# Editing an antibody Fv against a Robinsoniella ethanolamine utilization protein

The target is an ethanolamine utilization protein from Robinsoniella: MDEKVLIEEVIRELKRKIGQDCMRNAAGRSAMVLGVLPEGEEKALKAAYQIIPFSEAESCDIYVLAQMPIKLMADLVLGIPSEPQAACILRALLEGKRVYLLESGLEYRRYKETAYKTLYHLYQEYEAAVQRFGIELISYTSEIAKENRIQPRPETEDYVDLSGLRLLRESDLIKVRGTGSITILLGQNTIITPLARDYISNHNMAVIRN

The starting Fv, numbered sequentially along each chain: VH: QVQLQESGPGLVKPSETLSLTCTVSGFSLNYQAIHWVRQAPGKGLEWLGVINTLGSSSYNTPFTSRLTISVDTSKNQFSLKLSSVTAADTAVYYCARNVLFTLKHWGQGTLVTVSS VL: EIVLTQSPDFQSVTPKEKVTITCRASQSVKDNLHWYQQKPDQSPKLLIKHASTLQSGIPSRFSGSGSGTDFTLTINSLEAEDAATYYCQQRYSFLPTFGQGTKLEIK

Backbone model:
């Protein structure tokens, strides 16, 4: 079966289920964690998000992969929803949701000293491919928390309104003038490019999402 | 105090261009967003588009070929132009300031009638 | 495009009674659903933000609830001044949409 045809079937199935999203249990942003977070990482994530256990039926604001087994990585590269976790992540990526992967969860890396070089190189290519699909590789969950704090919606009117953008590029941010801490307003599902993310970090900007 | 005031011609002939201005005061224009919404007589609210003071705009799908929203920060003015109008474009036109994903401050509206 | 369907379209209501207006979204908008009141010949006025947060200055008889696809606006003890048309609006997508409106009249 052609990879494109399979991807189209996944999209069609999601539409038939009427885009069922996970319901947030409280006012705030939700994070679905797939796998088991390393010690200390859950606390950092809870500072900004309500953690929702993995569920096939739920949809969350962001997704955090604590582990990436070899099978899951291959399924994602090929766009094959062979198991519930692969289907969940593929749906999240197709819906433009942010998906994070802890670097410590990359299973293939534990075979660096024992694997045949050509096979190890294949999995390095797979790691690059999932990142091109929009999976963001992180070292610590605190990198996520800086961007999206769990707290009451602010009442301030002192922000840069970029909530209409589907994609935030560095070029959008260069136009912003100011010397103090700058807060930018983004839509719920605005995708931030790597260059824009670096710009935000380098200029100590805060982000508020819907 | 925040104020928005729409102004325009009141009457526009079919096939011509409707041109409106929203003059704002009482808040810093730096990086703010203004939305345009219209309401045909006896009908509901219809979102037209948004612009921020950096010039980034987005339009409702049916209007992408006919609608231009612009800003002049030196005059505290936002403008709307809708080309090739028909009677279906007869409506009260509002500008509204976006505050944290809600339209909190609205102008009083200006009626534009499209008639021969 | 996310379609918001309000119910009812119109309701004639006795003062002091409880009124419930519903808004159903064609897909989940999470809590990004806002309510506006528009009195005759006036601009819309924000009542409820983010499904349930009452805007400053709005009487406490107004309340909102819901998340996902089903939302309600409740007026617990209707006053004569509440005669108006009520609109829900979603801001979840990049294309904001309004419901068709619910007109309330006083008997």
């Amino acid at each position: 079966m052609d990879e494109k045809v399979l991807i189209e079937e996944v999209i069609r199935e999601l539409k038939r289920k009427i885009g069922q999203d996970c319901m947030r249990n409280a006012a705030g942003r939700s994070a679905m964690v797939l796998g088991v977070l390393p010690e200390g990482e859950e606390k950092a994530l809870k500072a900004a998000y309500q953690i929702i256990p993995f569920s096939e039926a739920e949809s969350c604001d962001i997704y955090v992969l604590a582990q990436m087994p070899i099978k899951l990585m291959a399924d994602l590269v090929l766009g094959i929803p062979s198991e519930p976790q692969a289907a969940c992540i593929l749906r999240a990526l197709l819906e433009g949701k942010r998906v994070y992967l802890l670097e410590s969860g990359l299973e293939y890396r534990r075979y660096k000293e024992t694997a045949y070089k050509t096979l190890y190189h294949l999995y390095q290519e797979y790691e690059a491919a999932v990142q091109r699909f929009g999976i963001e590789l992180i070292s610590y969950t605190s990198e996520i928390a800086k961007e999206n704090r769990i707290q009451p919606r602010p009442e301030t009117e002192d922000y840069v309104d970029l909530s209409g953008l589907r994609l935030l590029r560095e070029s959008d941010l260069i136009k912003v003038r100011g010397t103090g801490s700058i807060t930018i307003l983004l839509g719920q599902n605005t995708i931030i490019t790597p260059l824009a993310r670096d710009y935000i970090s380098n200029h100590n900007m805060a982000v508020i999402r819907n | 105090q925040v104020q928005l005031q729409e102004s325009g011609p009141g009457l526009v002939k079919p096939s011509e261009t409707l041109s409106l201005t929203c003059t704002v005061s009482g808040f810093s224009l730096n990086y703010q967003a203004i939305h345009w919404v219209r309401q045909a007589p006896g009908k509901g609210l219809e979102w037209l588009g948004v612009i921020n003071t950096l010039g980034s705009s987005s339009y409702n799908t049916p209007f992408t070929s006919r609608l231009t929203i612009s800003v002049d920060t030196s005059k505290n003015q936002f403008s709307l132009k809708l080309s090739s109008v028909t009677a279906a474009d007869t409506a009260v036109y509002y500008c509204a300031r976006n505050v944290l994903f809600t339209l909190k401050h609205w102008g009083q509206g200006t009626l534009v009638t499209v008639s021969s | 495009e996310i379609v918001l369907t309000q119910s009812p379209d119109f309701q004639s209501v006795t003062p002091k009674e409880k009124v419930t207006i519903t808004c159903r979204a064609s897909q989940s908008v999470k809590d990004n659903l806002h309510w506006y009141q528009q009195k005759p010949d006036q601009s819309p006025k924000l009542l409820i933000k983010h499904a349930s947060t009452l805007q400053s200055g709005i009487p406490s008889r107004f309340s909102g609830s819901g998340s996902g696809t089903d939302f309600t606006l409740t007026i617990n003890s209707l006053e004569a001044e509440d005669a108006a048309t009520y609109y829900c609006q979603q801001r979840y997508s990049f294309l904001p949409t309004f419901g068709q409106g619910t007109k309330l009249e006083i008997k």

Every structure and effect described here is a computed prediction, and none has been confirmed by experiment.

## The CDR3 loops

The first step changes light-chain R to T at position 91, in CDR-L3, where the arginine's backbone hydrogen bonds to target N210. The edit is predicted to destabilize the complex, so the starting design remains the parent sequence, the one on which further edits are made. T91 cannot be placed reliably. Since threonine has the same backbone, the arginine side chain may help hold the loop in position.

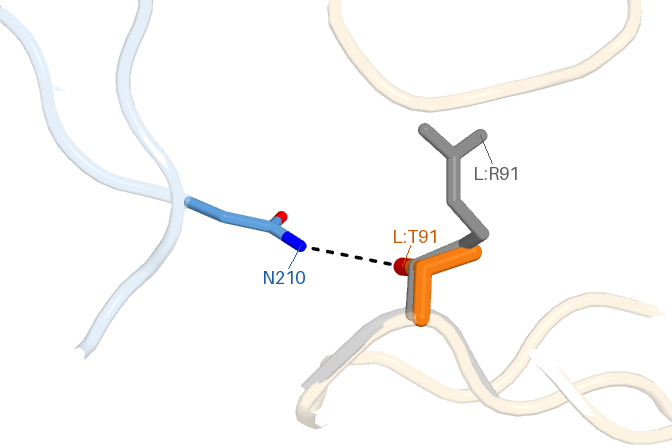
Light-chain R to T at position 91 near target N210, with the parent overlaid on the new pose, the old side chain gray, the new one orange and the target blue. The close-ups each come from a single predicted structure, whose polar contacts are dashed; the discussion ignores those that don't recur across predictions.

Next comes light-chain Y to T at position 92, replacing a ring that rests against target Q188. This is predicted to destabilize the complex and is dropped. The new geometry is uncertain, but a short, branched threonine probably cannot cover the surface that tyrosine reaches.

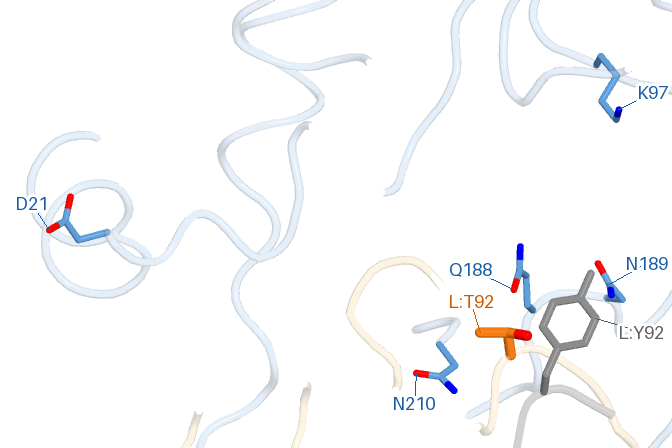
Light-chain Y to T at position 92, with target Q188, N189 and N210.

The third step pairs heavy-chain N to D at position 98, in CDR-H3, with light-chain R to L at position 91. N98 hydrogen bonds to target D161 and, through its backbone, to target Y159, while R91 bonds to target N210. The prediction is a less stable complex, and the pair is set aside. No dependable structure emerges. An aspartate could repel target D161, although either edit may be responsible.

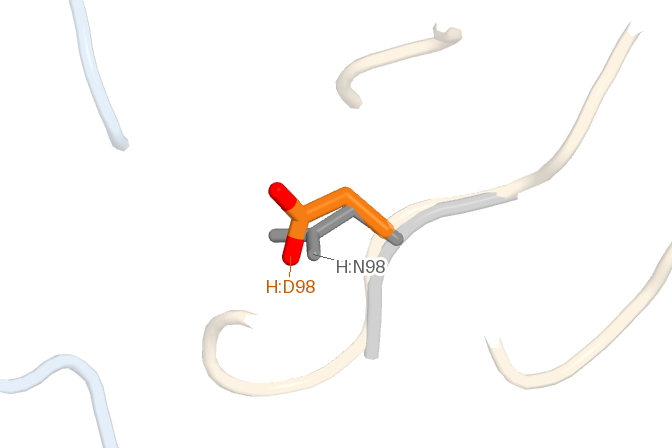
Heavy-chain N to D at position 98, with the parent overlaid on the new pose and no target residue near enough to draw.

## The heavy-chain loops around target Y159 to S163

In CDR-H1, heavy-chain N to K at position 30 comes with A to L at position 33. N30 only grazes target Y159, whereas A33 sits against target D161. Together the edits are predicted to destabilize the complex, and neither is kept. Their contacts are unresolved. Leucine may be too large for the alanine's space, but its effect cannot be separated from the lysine's.

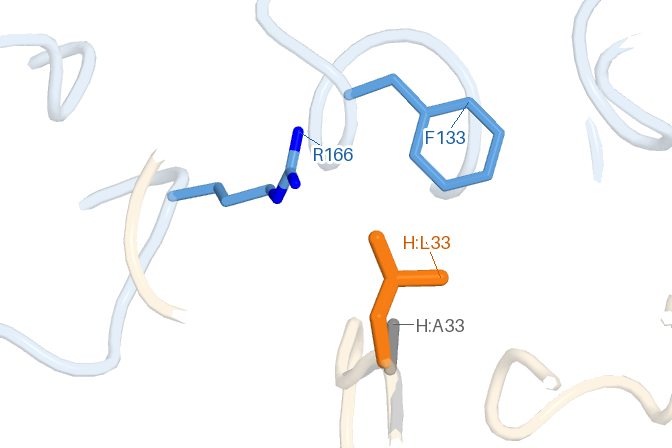
Heavy-chain A to L at position 33, with target F133 and R166 and the parent overlaid on the new pose.

Heavy-chain F to Y at position 101 adds a hydroxyl to a CDR-H3 ring lying among target S163, L185, L186, R209 and N210. Predicted stability is essentially unchanged, and the parent sequence keeps phenylalanine. The tyrosine's placement is unclear, though the hydroxyl seems tolerated without any evident benefit.

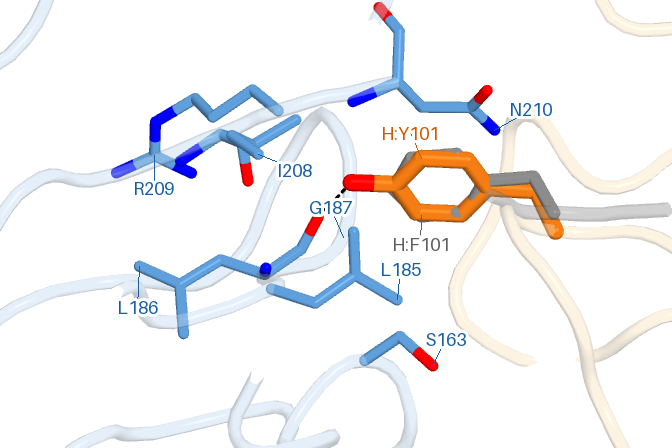
Heavy-chain F to Y at position 101, with target S163, L185, L186, R209 and N210.

The following step changes heavy-chain N to R at position 52, in CDR-H2, where asparagine hydrogen bonds to the backbone of target D161. Destabilization is predicted, so asparagine stays. The arginine has no trustworthy position, but it is plausibly too long for a site this near the target's main chain.

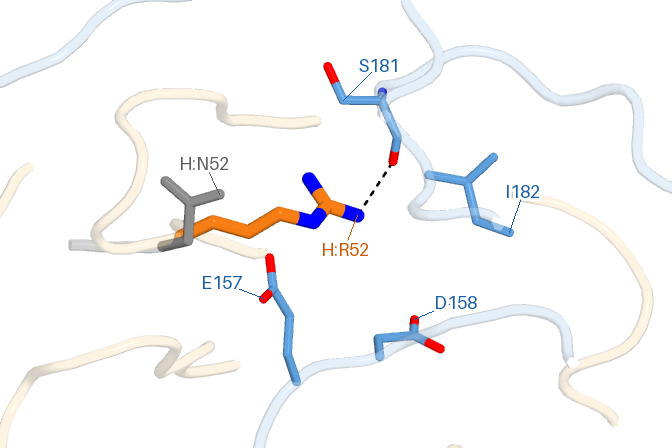
Heavy-chain N to R at position 52, with target E157, D158, S181 and I182 and the parent overlaid on the new pose.

Heavy-chain Q to N at position 32 is then combined with heavy-chain S to D at position 58. Q32, in CDR-H1, brushes target E157 and Y159, and S58, in CDR-H2, has no lasting contact with the target. The pair is predicted to stabilize the complex, and both edits enter the parent sequence.

N32 only skims target D161, while D58 lies against target R166 and forms a salt bridge with it. Elsewhere in the heavy chain, S56 now meets target L165, N98 gains a hydrogen bond to target S163, and Y31 loses touch with target V176. The new charge pair is an appealing explanation, but this step does not isolate either edit.

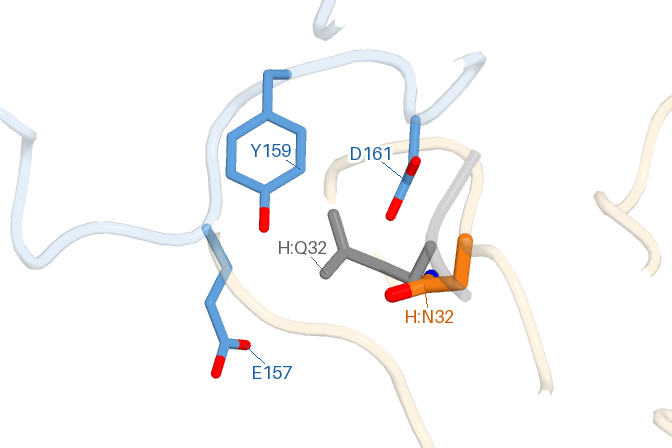
Heavy-chain Q to N at position 32, with target E157, Y159 and D161.

On that parent sequence, heavy-chain N to P at position 32 accompanies A to L at position 33. Both old residues touch target D161, N32 only lightly. The complex is predicted to be strongly destabilized, and the edits are discarded. Neither new residue can be located with confidence. Proline restricts the backbone and leucine adds bulk, so either could distort CDR-H1.

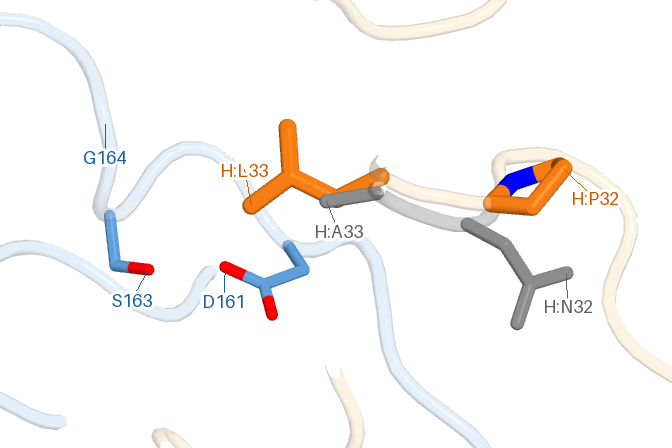
Heavy-chain N to P at position 32 and A to L at position 33, with target D161, S163 and G164.

## CDR-L3 beside target R166

Light-chain F to R at position 94 replaces a ring that covers target L165, R166, N189 and T190. The edit is predicted to be roughly neutral, and phenylalanine is retained. Of those partners, arginine keeps only R166, bringing like charges together. Heavy-chain L54 gains contact with target L162, while heavy-chain F101 loses target S163. These contacts do not readily explain why the exchange costs so little.

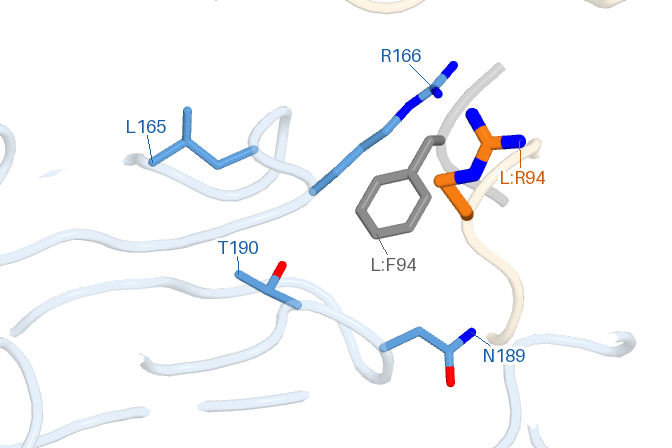
Light-chain F to R at position 94, with target L165, R166, N189 and T190.

## CDR-H1 and CDR-H3 along target P154 to S163

The next step joins heavy-chain N to W at position 30 with A to R at position 33. N30 lies at the fringe of target Y159 and V160, and A33 rests on target D161. A large destabilization is predicted, and the parent sequence stands. The resulting arrangement is uncertain. Arginine might in principle pair with target D161, but both edits add considerable bulk, and either may fail to fit.

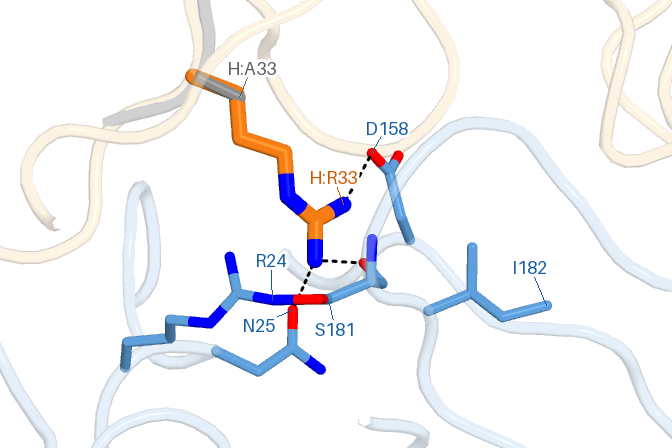
Heavy-chain A to R at position 33, with target R24, N25, D158, S181 and I182 and the parent overlaid on the new pose.

Heavy-chain N to G at position 98 removes the side chain that hydrogen bonds to target D161 and S163. This is predicted to destabilize the complex severely, so N98 remains. Although the new contacts cannot be read, glycine has no amide side chain to make those bonds and may also loosen the loop. A need for that amide would fit the earlier aspartate variant too.

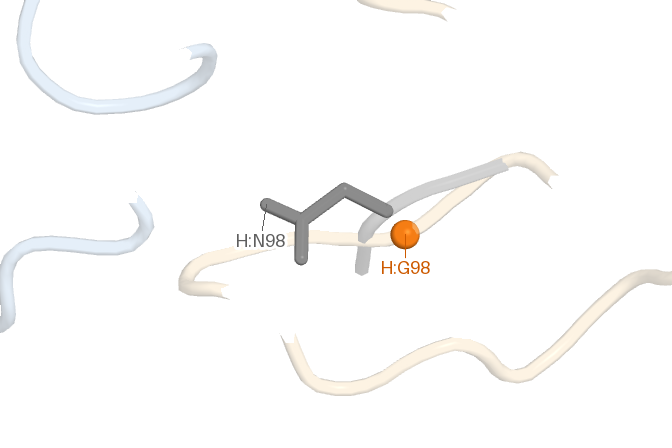
Heavy-chain N to G at position 98, with the parent overlaid on the new pose and no target residue within drawing range.

Heavy-chain A to Y at position 33 now changes the methyl group against target D161 with no accompanying edit. The complex is predicted to lose stability, and alanine is kept. No reliable placement is found for the ring. Crowding is the likely cause, consistent with the paired steps that put leucine or arginine here.

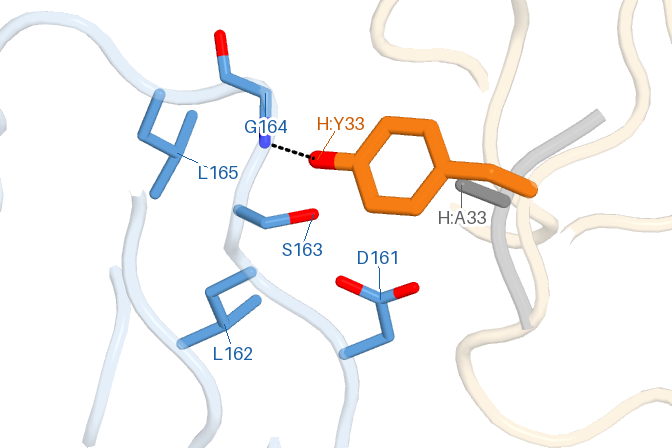
Heavy-chain A to Y at position 33, with target D161 through L165.

Earlier in the same loop, heavy-chain L to N at position 29 replaces a leucine in glancing contact with target D158. The edit is predicted to stabilize the complex greatly and is carried forward. N29 hydrogen bonds to the backbone of target E157. Heavy-chain Y31 also regains target V176, and light-chain N32 forms a hydrogen bond to target N210. A small amide probably suits this acidic, polar stretch better than a hydrocarbon does, and the distant changes suggest that the Fv settles a little differently.

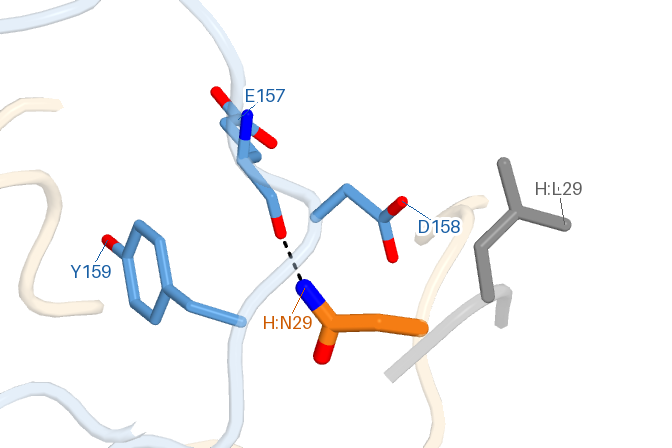
Heavy-chain L to N at position 29, with target E157, D158 and Y159.

In CDR-H3, the next edit is heavy-chain L to H at position 100. The leucine leans on target P154 and Y159, and its backbone hydrogen bonds to Y159. Stabilization is predicted, and histidine joins the parent sequence. H100 preserves both interactions with target Y159 and trades the P154 contact for a hydrogen bond to the backbone of target T156. Heavy-chain F101 meanwhile loses target R209. Histidine may help because its ring can pack and hydrogen bond at once.

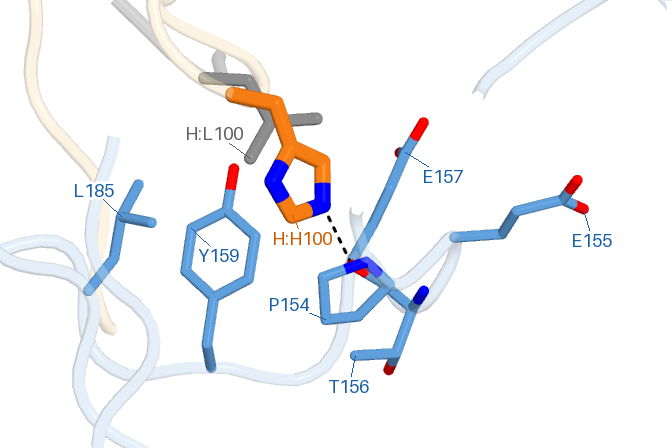
Heavy-chain L to H at position 100, with target P154, T156, E157 and Y159.

## The rim of the interface

Light-chain D to E at position 31 lengthens a CDR-L1 side chain that forms salt bridges with target R24 and R153. It is predicted to destabilize the complex and is not adopted. E31 holds no consistent target contact, light-chain K30 loses its salt bridge to target D61, and light-chain N32 loses its bond to target N210. New packing of heavy-chain D58 against target R166 and heavy-chain F101 against target R209 apparently does not compensate. The charge is unchanged, so the added length probably misplaces the carboxylate.

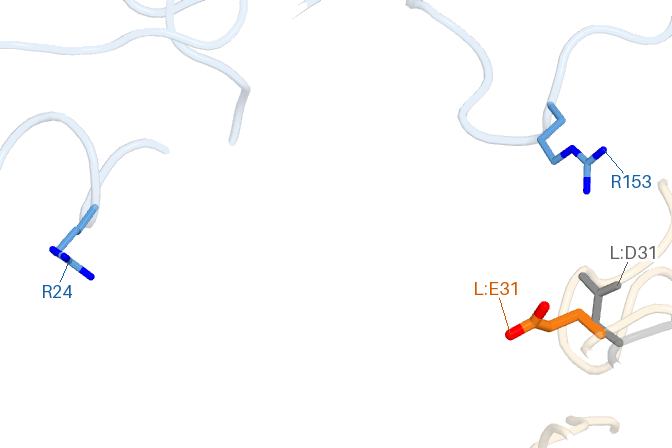
Light-chain D to E at position 31, with target R24 and R153.

Heavy-chain D to E at position 58 applies the same extension to the salt-bridge partner of target R166. Predicted stability falls, and aspartate stays. E58 keeps the salt bridge and also lies along the arginine. Farther away, heavy-chain F101 gains target R209, but light-chain N32 loses its hydrogen bond to target N210. The local contacts do not explain the result, though the longer side chain may shift the Fv.

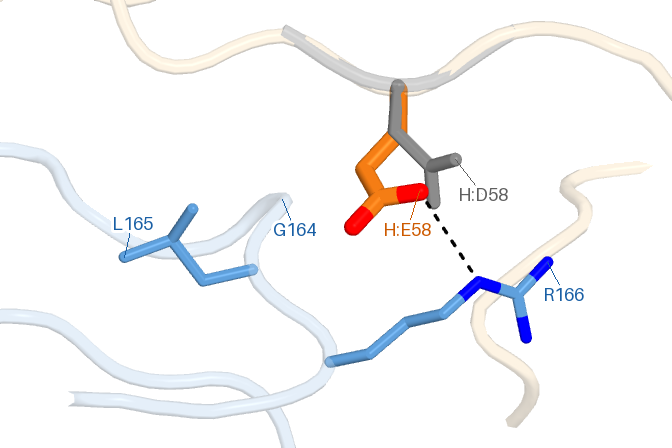
Heavy-chain D to E at position 58, with target G164, L165 and R166 and the parent overlaid on the new pose.

Light-chain S to T at position 52 adds a methyl group to a CDR-L2 residue with no persistent target contact. The edit is predicted to destabilize the complex and is left out. Threonine does not engage the target either, so the contacts offer no explanation.

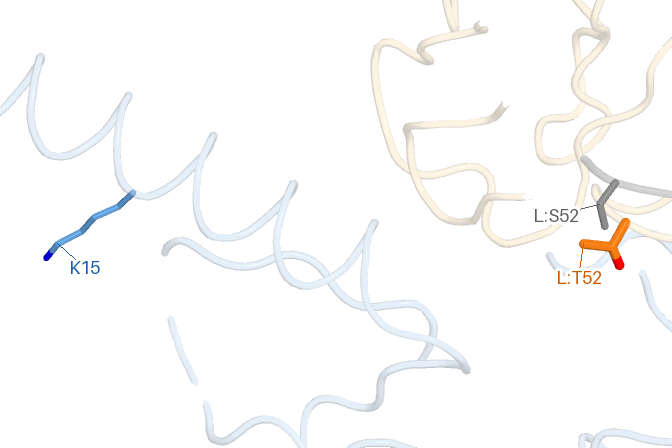
Light-chain S to T at position 52, with target K15.

## The interface as a whole

The best design overall carries four heavy-chain edits: L to N at position 29, Q to N at position 32, S to D at position 58 and L to H at position 100. Together they are predicted to stabilize the complex greatly relative to the start, and the modelled interface is moderately confident.

Its sequence is: VH: QVQLQESGPGLVKPSETLSLTCTVSGFSNNYNAIHWVRQAPGKGLEWLGVINTLGSSDYNTPFTSRLTISVDTSKNQFSLKLSSVTAADTAVYYCARNVHFTLKHWGQGTLVTVSS VL: EIVLTQSPDFQSVTPKEKVTITCRASQSVKDNLHWYQQKPDQSPKLLIKHASTLQSGIPSRFSGSGSGTDFTLTINSLEAEDAATYYCQQRYSFLPTFGQGTKLEIK

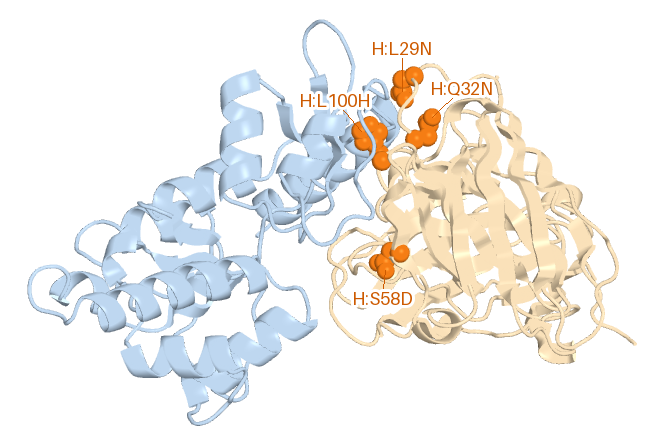
The whole final complex, with the target pale blue, the binder pale orange and the side chains that differ from the start as orange spheres.

The predictions favor a binder that follows the target loop from T156 to S163 with hydrogen-bonding groups. In the heavy chain, that means asparagine at 29 and histidine at 100 for the target backbone, asparagine at 98 for target D161 and S163, and a small alanine at 33. Heavy-chain Y31 adds packing against target V160 and V176 and bonds to the backbone of target D161 and R177.

Around this core, heavy-chain F101 covers target L185 and L186, where tyrosine does about as well, and light-chain Y92 rests on target Q188. Light-chain position 94 is more forgiving, accepting phenylalanine or arginine. Aspartate is favored over glutamate opposite the target's arginines, at heavy-chain 58 for R166 and at light-chain 31 for R24 and R153.

The predictions argue against bulk at heavy-chain 33, arginine at heavy-chain 52, loss of the amide at heavy-chain 98, and threonine at light-chain 52, 91 or 92. They favor matching the length and shape of each side chain to its site as carefully as its charge.